# Substitutions in a nanobody designed against a class I SAM-dependent methyltransferase

Target, a class I SAM-dependent methyltransferase: MTLLTETSLEPFIALLKAQGRHAVLDVCCGPGDDGLRFVQAGIHYTGVDPFDGNVRYAMARRLSVSVAEPSRLPFAANTFPAVWAVQSLEGLTADQAEDVMRELERVAEPGAPIAVVLP

Starting nanobody, numbered sequentially along the chain: QVQLVESGGGSVQAGGSLRLSCVASGDISSIRLMGWFRQAPGKEREGVAALRTRGGRTYYADSVKGRFTVSLDNAKNTVYLQMNSLKPEDTALYYCAAAGRYIIIGGGSFSADYWGQGTQVTVSA

This is the structural model for those sequences.
């Protein structure tokens, strides 16, 4: 699914620019590959990943990231004008995916685009 | 290749009801989101309602909440839009739309990979 994510990222960035959205939360950001692209595009980037190794790697790339579980995000409701979460539902049961989706929708501003790959 | 065919459009007086249907065929096993958009003359196409094909979660535009209901009959691969308490401002060409596993959702709209040809709904005062 790495190729799918790569082919979807540029259209998502274009959507954000077209809608005047200048910040994004990347949920399950991994080592930060997508984060580098968002920053290069001039979008204010915040990322989270449940694995400390990924977060440390992304921090070494100078990305603004922290350790967090996708089902319990450390942000207030209605914080982000865009959410990129294409890896957040991988390997989850239907019930687990709903818990994560609820968190993604909670932290997103009303009407904010939320990108995911459904199980 | 997914084909979407809408039906059920027509003319109705304000306060009336219509039910739209959309039959999906082709490579539909990958479809995870189905729903409806509409476009009035001179306006941009807008999302109306959507439903995840697994789990059944629904999404609605604020302008139709409480009046419209989206539903799915999996056995018939058919998504429905029940439109109640119709208003003249609901007049539009209504499109069925569907998406695979990658989706962008927000505010009752969604990114769509497949589109129907549209069915006209006209609501007179």
């Amino acid at each position: 699914m790495t190729l799918l994510t790569e082919t979807s990222l540029e259209p998502f960035i274009a959507l954000l620019k077209a809608q005047g959205r200048h910040a994004v939360l990347d949920v399950c950001c991994g080592p930060g590959d997508d984060g580098l692209r968002f920053v290069q595009a001039g979008i204010h980037y915040t990322g989270v990943d449940p694995f400390d190794g990924n977060v440390r790697y992304a921090m070494a790339r100078r990305l603004s990231v922290s350790v967090a579980e996708p089902s319990r995000l450390p942000f207030a409701a209605n914080t982000f004008p865009a959410v990129w979460a294409v890896q957040s539902l991988e390997g989850l049961t239907a019930d687990q995916a709903e818990d994560v989706m609820r968190e993604l929708e909670r932290v997103a501003e009303p009407g904010a685009p939320i990108a995911v790959v459904l199980p | 290749q997914v084909q979407l065919v809408e039906s059920g459009g027509g003319s109705v007086q304000a306060g009336g009801s219509l039910r739209l249907s959309c039959v999906a065929s082709g490579d539909i096993s990958s479809i995870r989101l189905m729903g409806w958009f509409r476009q009035a003359p001179g306006k941009e196409r807008e999302g109306v309602a959507a439903l995840r094909t697994r789990g059944g979660r629904t999404y609605y535009a604020d302008s139709v909440k409480g009046r419209f209901t989206v539903s799915l009959d999996n056995a018939k691969n058919t998504v429905y839009l029940q439109m109640n308490s119709l208003k003249p401002e609901d007049t539009a060409l209504y499109y069925c739309a569907a998406a695979g596993r990658y989706i962008i959702i927000g505010g009752g709209s969604f990114s769509a990979d497949y589109w129907g040809q549209g069915t006209q709904v006209t609501v007179s005062a």

All structures and effects on binding here are computational predictions, not measurements.

## 1. Ile103→Trp

What Ile103→Trp in the binder's CDR3 produced was far weaker predicted binding. The isoleucine had made a main-chain hydrogen bond with target Val116 and rested against Val116 and Leu118. Tryptophan kept all of this and also reached target Met101, but neighbouring binder Tyr102 lost its contact with target Trp84. The indole may have been too bulky to fit without disturbing the loop. The starting design remained the parent.

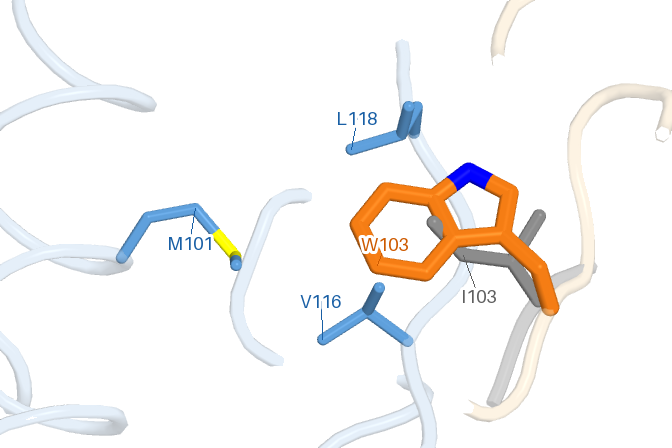
Ile103→Trp, with the old side chain in gray, the new one in orange, and target Met101, Val116 and Leu118 in blue. These views use one predicted model apiece and draw its polar contacts as dashes; the text follows the consensus of the predictions, so the two can differ.

## 2. Arg32→Leu

The Arg32→Leu substitution in CDR1 sharply reduced predicted affinity and was dropped. Arginine had lain against target Leu118 and donated a hydrogen bond to the backbone of Pro119. A leucine side chain cannot make that bond, but the variant could not be placed reliably on the target, so any structural explanation is tentative.

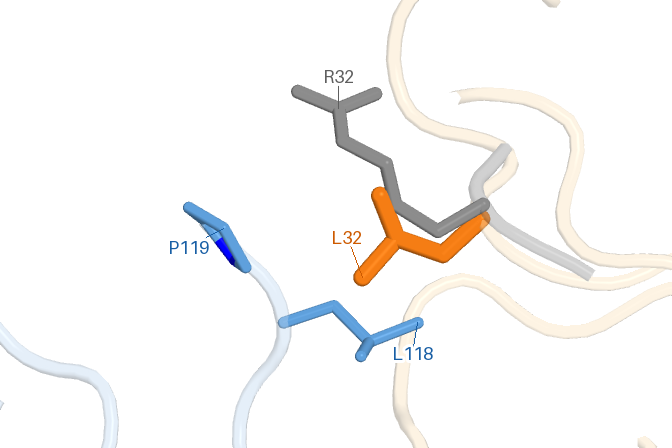
Arg32→Leu overlaid on the parent's pose, beside target Leu118 and Pro119.

## 3. Ile104→Val

One methylene was removed from CDR3 by Ile104→Val, and the computed outcome was an improvement. Valine retained the hydrophobic contacts with target Phe12, Pro113 and Ala115 while giving up Leu15, and binder Tyr102 picked up target Leu4. Perhaps the smaller side chain let the loop settle more comfortably on this nonpolar surface. This variant became the parent.

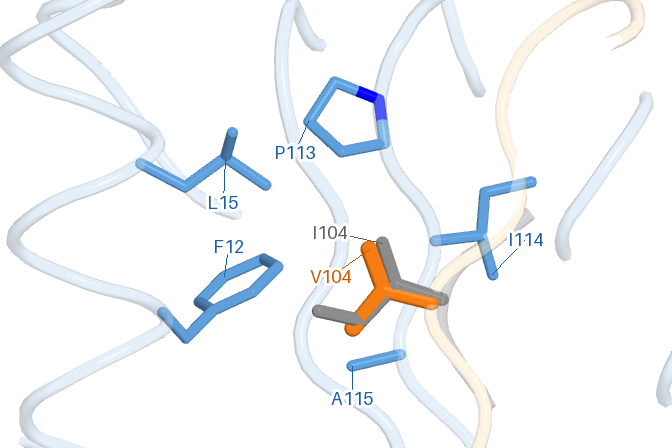
Ile104→Val among target Phe12, Leu15, Pro113, Ile114 and Ala115.

## 4. Ile103→Val

Compared with the new parent, Ile103→Val in the binder produced tighter modelled binding. The main-chain bond to target Val116 and the contact with Leu118 survived, although the side chain no longer leaned on Val116. Elsewhere, binder Arg32 gained packing against target Pro119, and binder Arg57 formed a salt bridge with target Glu98. Less bulk here may have helped the other loops approach. Val103 was carried forward alongside Val104.

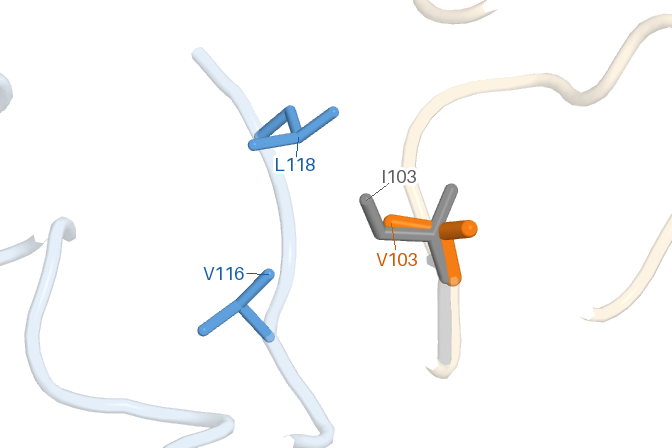
Ile103→Val next to target Val116 and Leu118.

## 5. Gly106→Asp

All told, the CDR3 variant Gly106→Asp was predicted to bind more weakly. Glycine had only grazed target Gly111 and Ala112, and aspartate added no more than a glancing approach to Gln19. A carboxylate near the interface without a partner may cost more in desolvation than it returns. Glycine stayed.

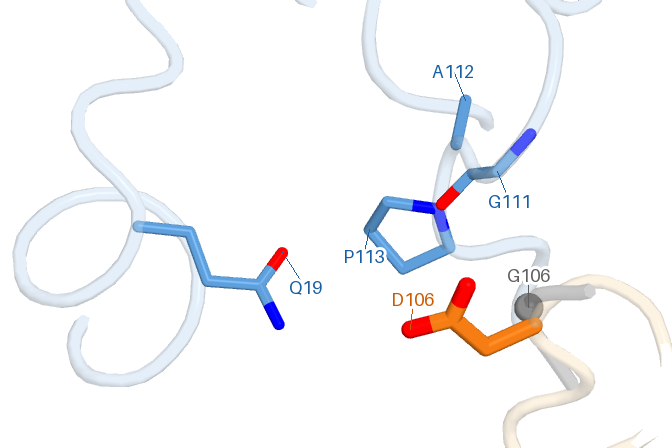
Gly106→Asp near target Gln19, Gly111, Ala112 and Pro113.

## 6. Tyr59→Leu

Tyr59→Leu in CDR2 gave weaker computed binding and was set aside. In the parent, the tyrosine was hydrogen-bonded to target Glu105, whereas leucine, shorter and without a hydroxyl, found no lasting contact. Binder Leu33 gained an interaction with target Leu118, apparently too little to make up for the lost bond.

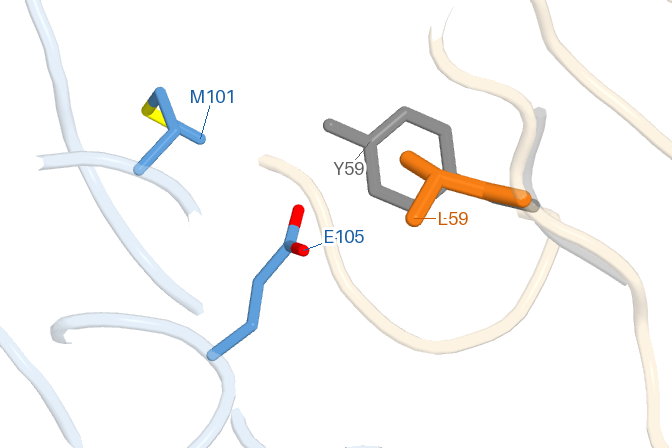
Tyr59→Leu with target Met101 and Glu105.

## 7. Tyr102→Ile

The Tyr102→Ile substitution in CDR3 greatly reduced predicted affinity. Tyrosine had covered a broad, mostly nonpolar patch formed by target Leu4, Ser8, Trp84, Val86, Ala115 and Val117. Isoleucine merely brushed Leu4, Ser8, Val116 and Val117. Hydrophobicity alone seemed insufficient without the reach and flat face of the ring, and the parent kept its tyrosine.

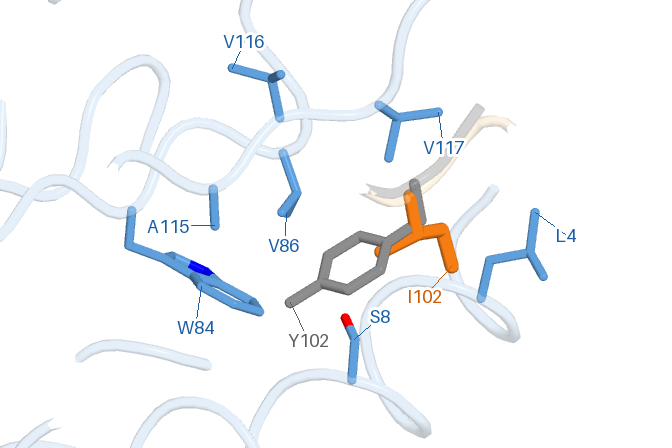
Tyr102→Ile facing target Leu4, Ser8, Trp84, Val86 and Ala115 through Val117.

## 8. Arg32→Ile

With Arg32→Ile in the binder, the modelled outcome was a steep decline. Isoleucine still met target Leu118 but lost both the packing against Pro119 and the hydrogen bond to its backbone. Together with the leucine variant, this suggested that the site needs arginine's length and polar tip as well as an aliphatic stem. Arginine was retained.

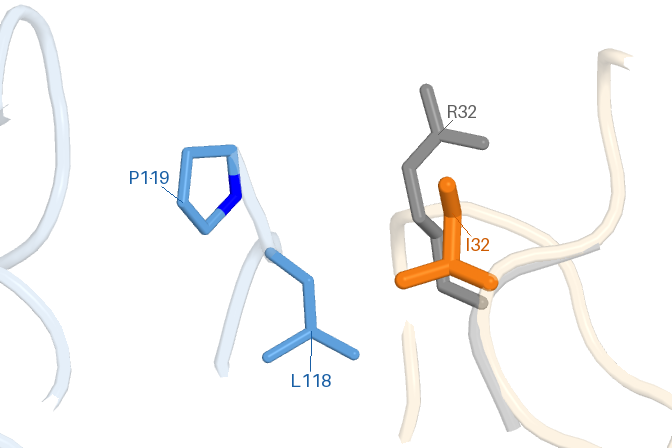
Arg32→Ile alongside target Leu118 and Pro119.

## 9. Gly106→Leu

Relative to the parent, Gly106→Leu in the binder produced roughly equivalent predicted binding. Where glycine had skimmed target Gly111 and Ala112, leucine settled against Pro113. There was evidently room for a side chain, which makes charge a likelier explanation than size for the aspartate result. The added contact brought no clear benefit, and leucine was not carried forward.

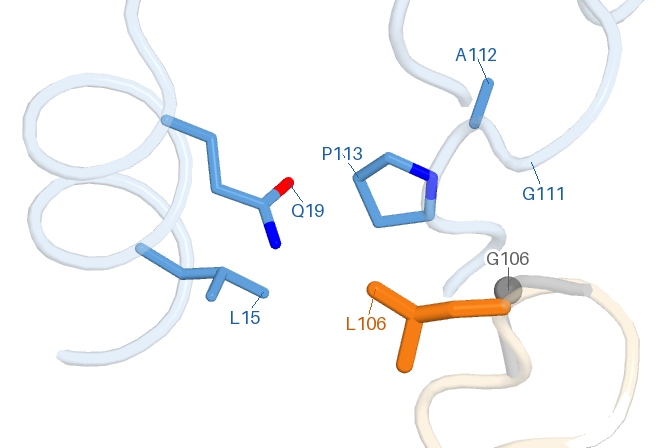
Gly106→Leu amid target Leu15, Gln19, Gly111, Ala112 and Pro113.

## 10. Tyr102→Ala

The binder's Tyr102→Ala variant was expected to bind far more weakly than the parent. The ring's extensive packing gave way to marginal contacts with target Thr7, Val116 and Val117. The nanobody also shifted on the target, and its Arg57 lost the salt bridge to target Glu98. Tyr102, which stayed, therefore probably helped orient the binder as well as bury surface.

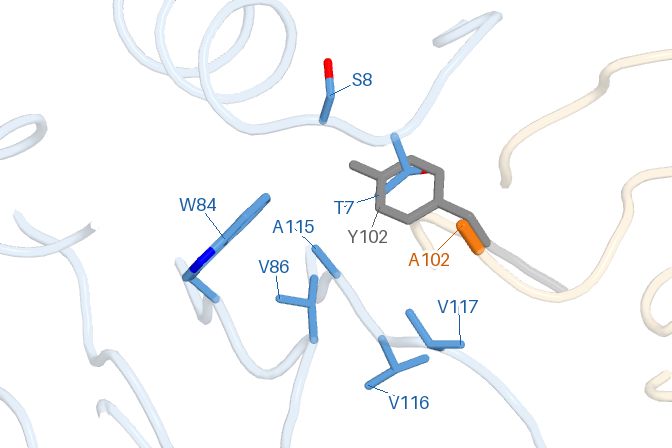
Tyr102→Ala opposite target Thr7, Ser8, Trp84, Val86 and Ala115 through Val117.

## 11. Val103→Trp

What Val103→Trp in the binder produced was much weaker computed binding. The main-chain bond with target Val116 persisted, but the packing against Leu118 disappeared. Binder Arg32 also stopped packing against target Pro119, and binder Tyr102 came away from target Val117. Tryptophan had now fared badly in two backgrounds, each time costing its neighbour a contact, as crowding might do. Valine remained.

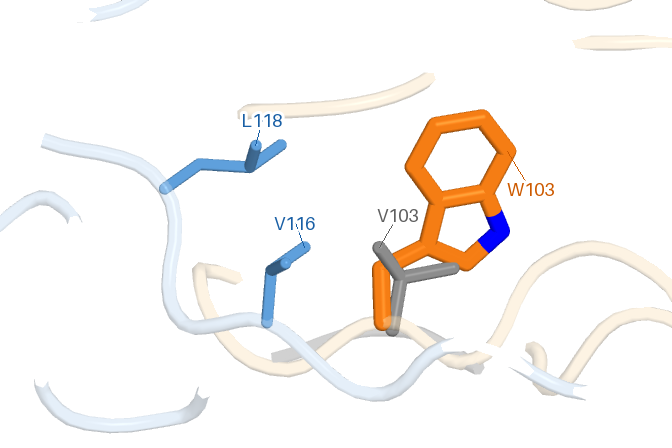
Val103→Trp beside target Val116 and Leu118.

## 12. Ile105→Tyr

Ile105→Tyr was introduced into CDR3, and predicted binding improved. Isoleucine's only contact had been a main-chain hydrogen bond with target Ile114. Tyrosine preserved it, packed against target Met101, Glu105, Ile114 and Val116, and added a hydrogen bond to Glu105. A ring tipped with a hydroxyl seems well suited to this spot, where nonpolar strand residues meet a helix bearing a carboxylate.

The surroundings adjusted too. Binder Arg52 gained packing with target Met101, and binder Arg101 with target Leu118, while binder Tyr102 gave up target Ala115 and Val117. This variant, carrying both valines, became the parent.

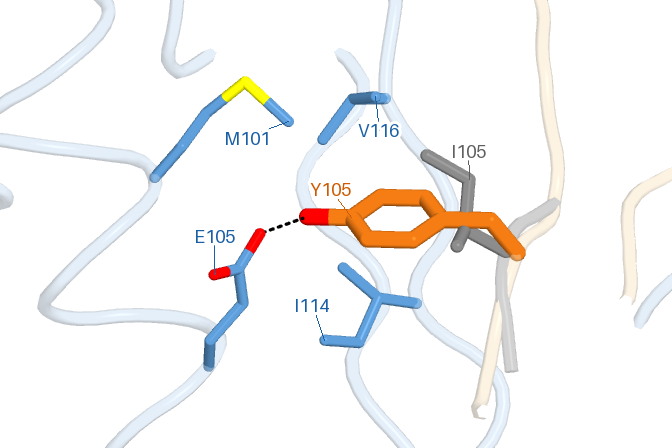
Ile105→Tyr with target Met101, Glu105, Ile114 and Val116.

## 13. Arg101→Lys

Against that parent, Arg101→Lys in CDR3 produced looser modelled binding and was not kept. Lysine maintained the main-chain pairing with target Leu118, but lost arginine's additional hydrogen bond to that backbone and its packing against Val117 and Leu118. Since the charge was unchanged, the shape and hydrogen-bonding reach of the guanidinium group probably made the difference.

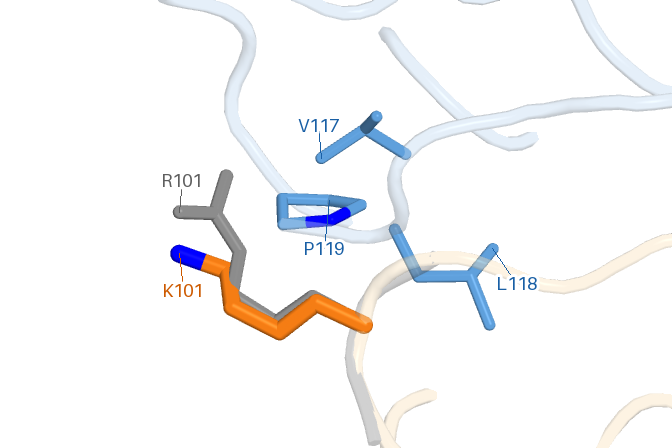
Arg101→Lys near target Val117, Leu118 and Pro119.

## 14. Arg52→Asp

Overall, the CDR2 variant Arg52→Asp was predicted to bind far more weakly, and the parent stood. Arginine had formed a salt bridge with target Glu98 and lain against Met101, while aspartate made no consistent contact. Binder Arg32 and Tyr59 also lost their packing against target Pro119 and Glu105, respectively.

Binder Tyr102 regained target Val117, and binder Arg57 no longer sat near the like charge of target Arg102. Neither apparently offset replacing a long cation with a short anion opposite an acidic residue.

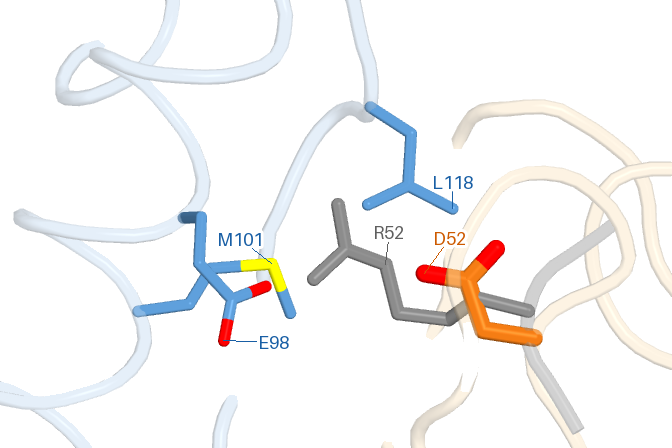
Arg52→Asp across from target Glu98, Met101 and Leu118.

## 15. Val103→Ile

The Val103→Ile substitution, which restored the binder's original residue, reduced predicted affinity. Isoleucine kept the main-chain bond and the contact with target Leu118, and again packed against Val116. Binder Tyr102 recovered target Val117, but binder Arg32 lost its packing against target Pro119. That contact had appeared with valine and vanished with both larger replacements, supporting the idea that bulk here affects how CDR1 sits. Valine was kept.

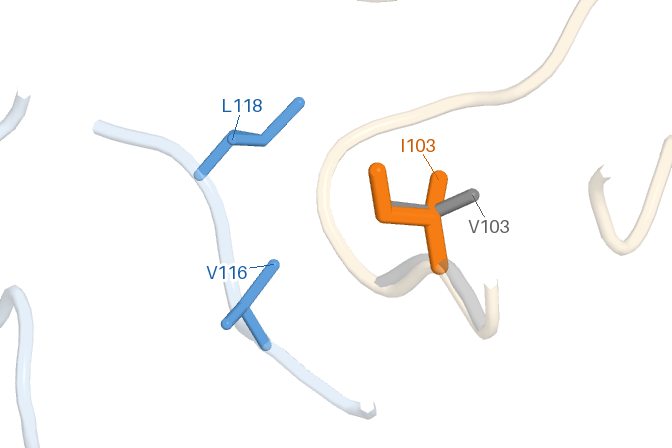
Val103→Ile against target Val116 and Leu118.

## The final design and what the target wants

The best design was variant 12, combining Ile103→Val, Ile104→Val and Ile105→Tyr. It was predicted to bind far better than the starting nanobody, and its interface was modelled with confidence.

Final sequence: QVQLVESGGGSVQAGGSLRLSCVASGDISSIRLMGWFRQAPGKEREGVAALRTRGGRTYYADSVKGRFTVSLDNAKNTVYLQMNSLKPEDTALYYCAAAGRYVVYGGGSFSADYWGQGTQVTVSA

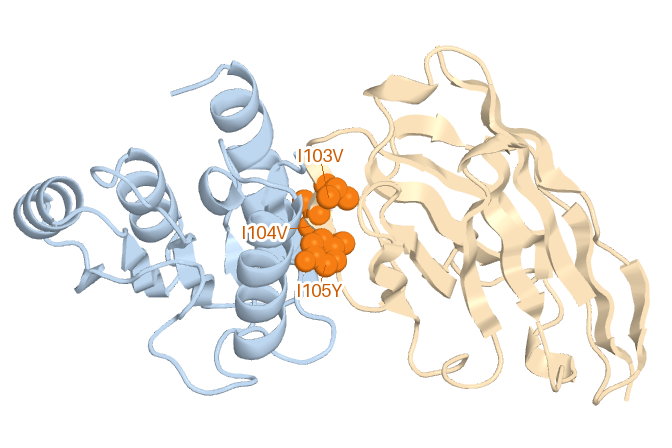
The final complex, with the target in pale blue, the binder in pale orange, and side chains that differ from the start as orange spheres.

The predictions favor a CDR3 that pairs with the target's last strand, with main-chain hydrogen bonds from binder positions 101, 103 and 105 to target Leu118, Val116 and Ile114, respectively. Along this stretch of the binder, they prefer arginine to lysine at 101, a broad tyrosine ring at 102, and compact valines at 103 and 104. At 105 they favor a tyrosine that can reach the helix and bond with target Glu105.

Around that core, the predictions favor long side chains with polar tips: binder Arg32 for the backbone of target Pro119, binder Arg52 for target Glu98, and binder Tyr59 for target Glu105. Binder Arg57 also formed a salt bridge with Glu105, though it was never substituted.

They argue against extra bulk at binder position 103, aliphatic replacements at 32, 59 and 102, and aspartate at 52 or 106. More contact was not reliably better: both valines gave up some packing of their own, yet each improved predicted binding.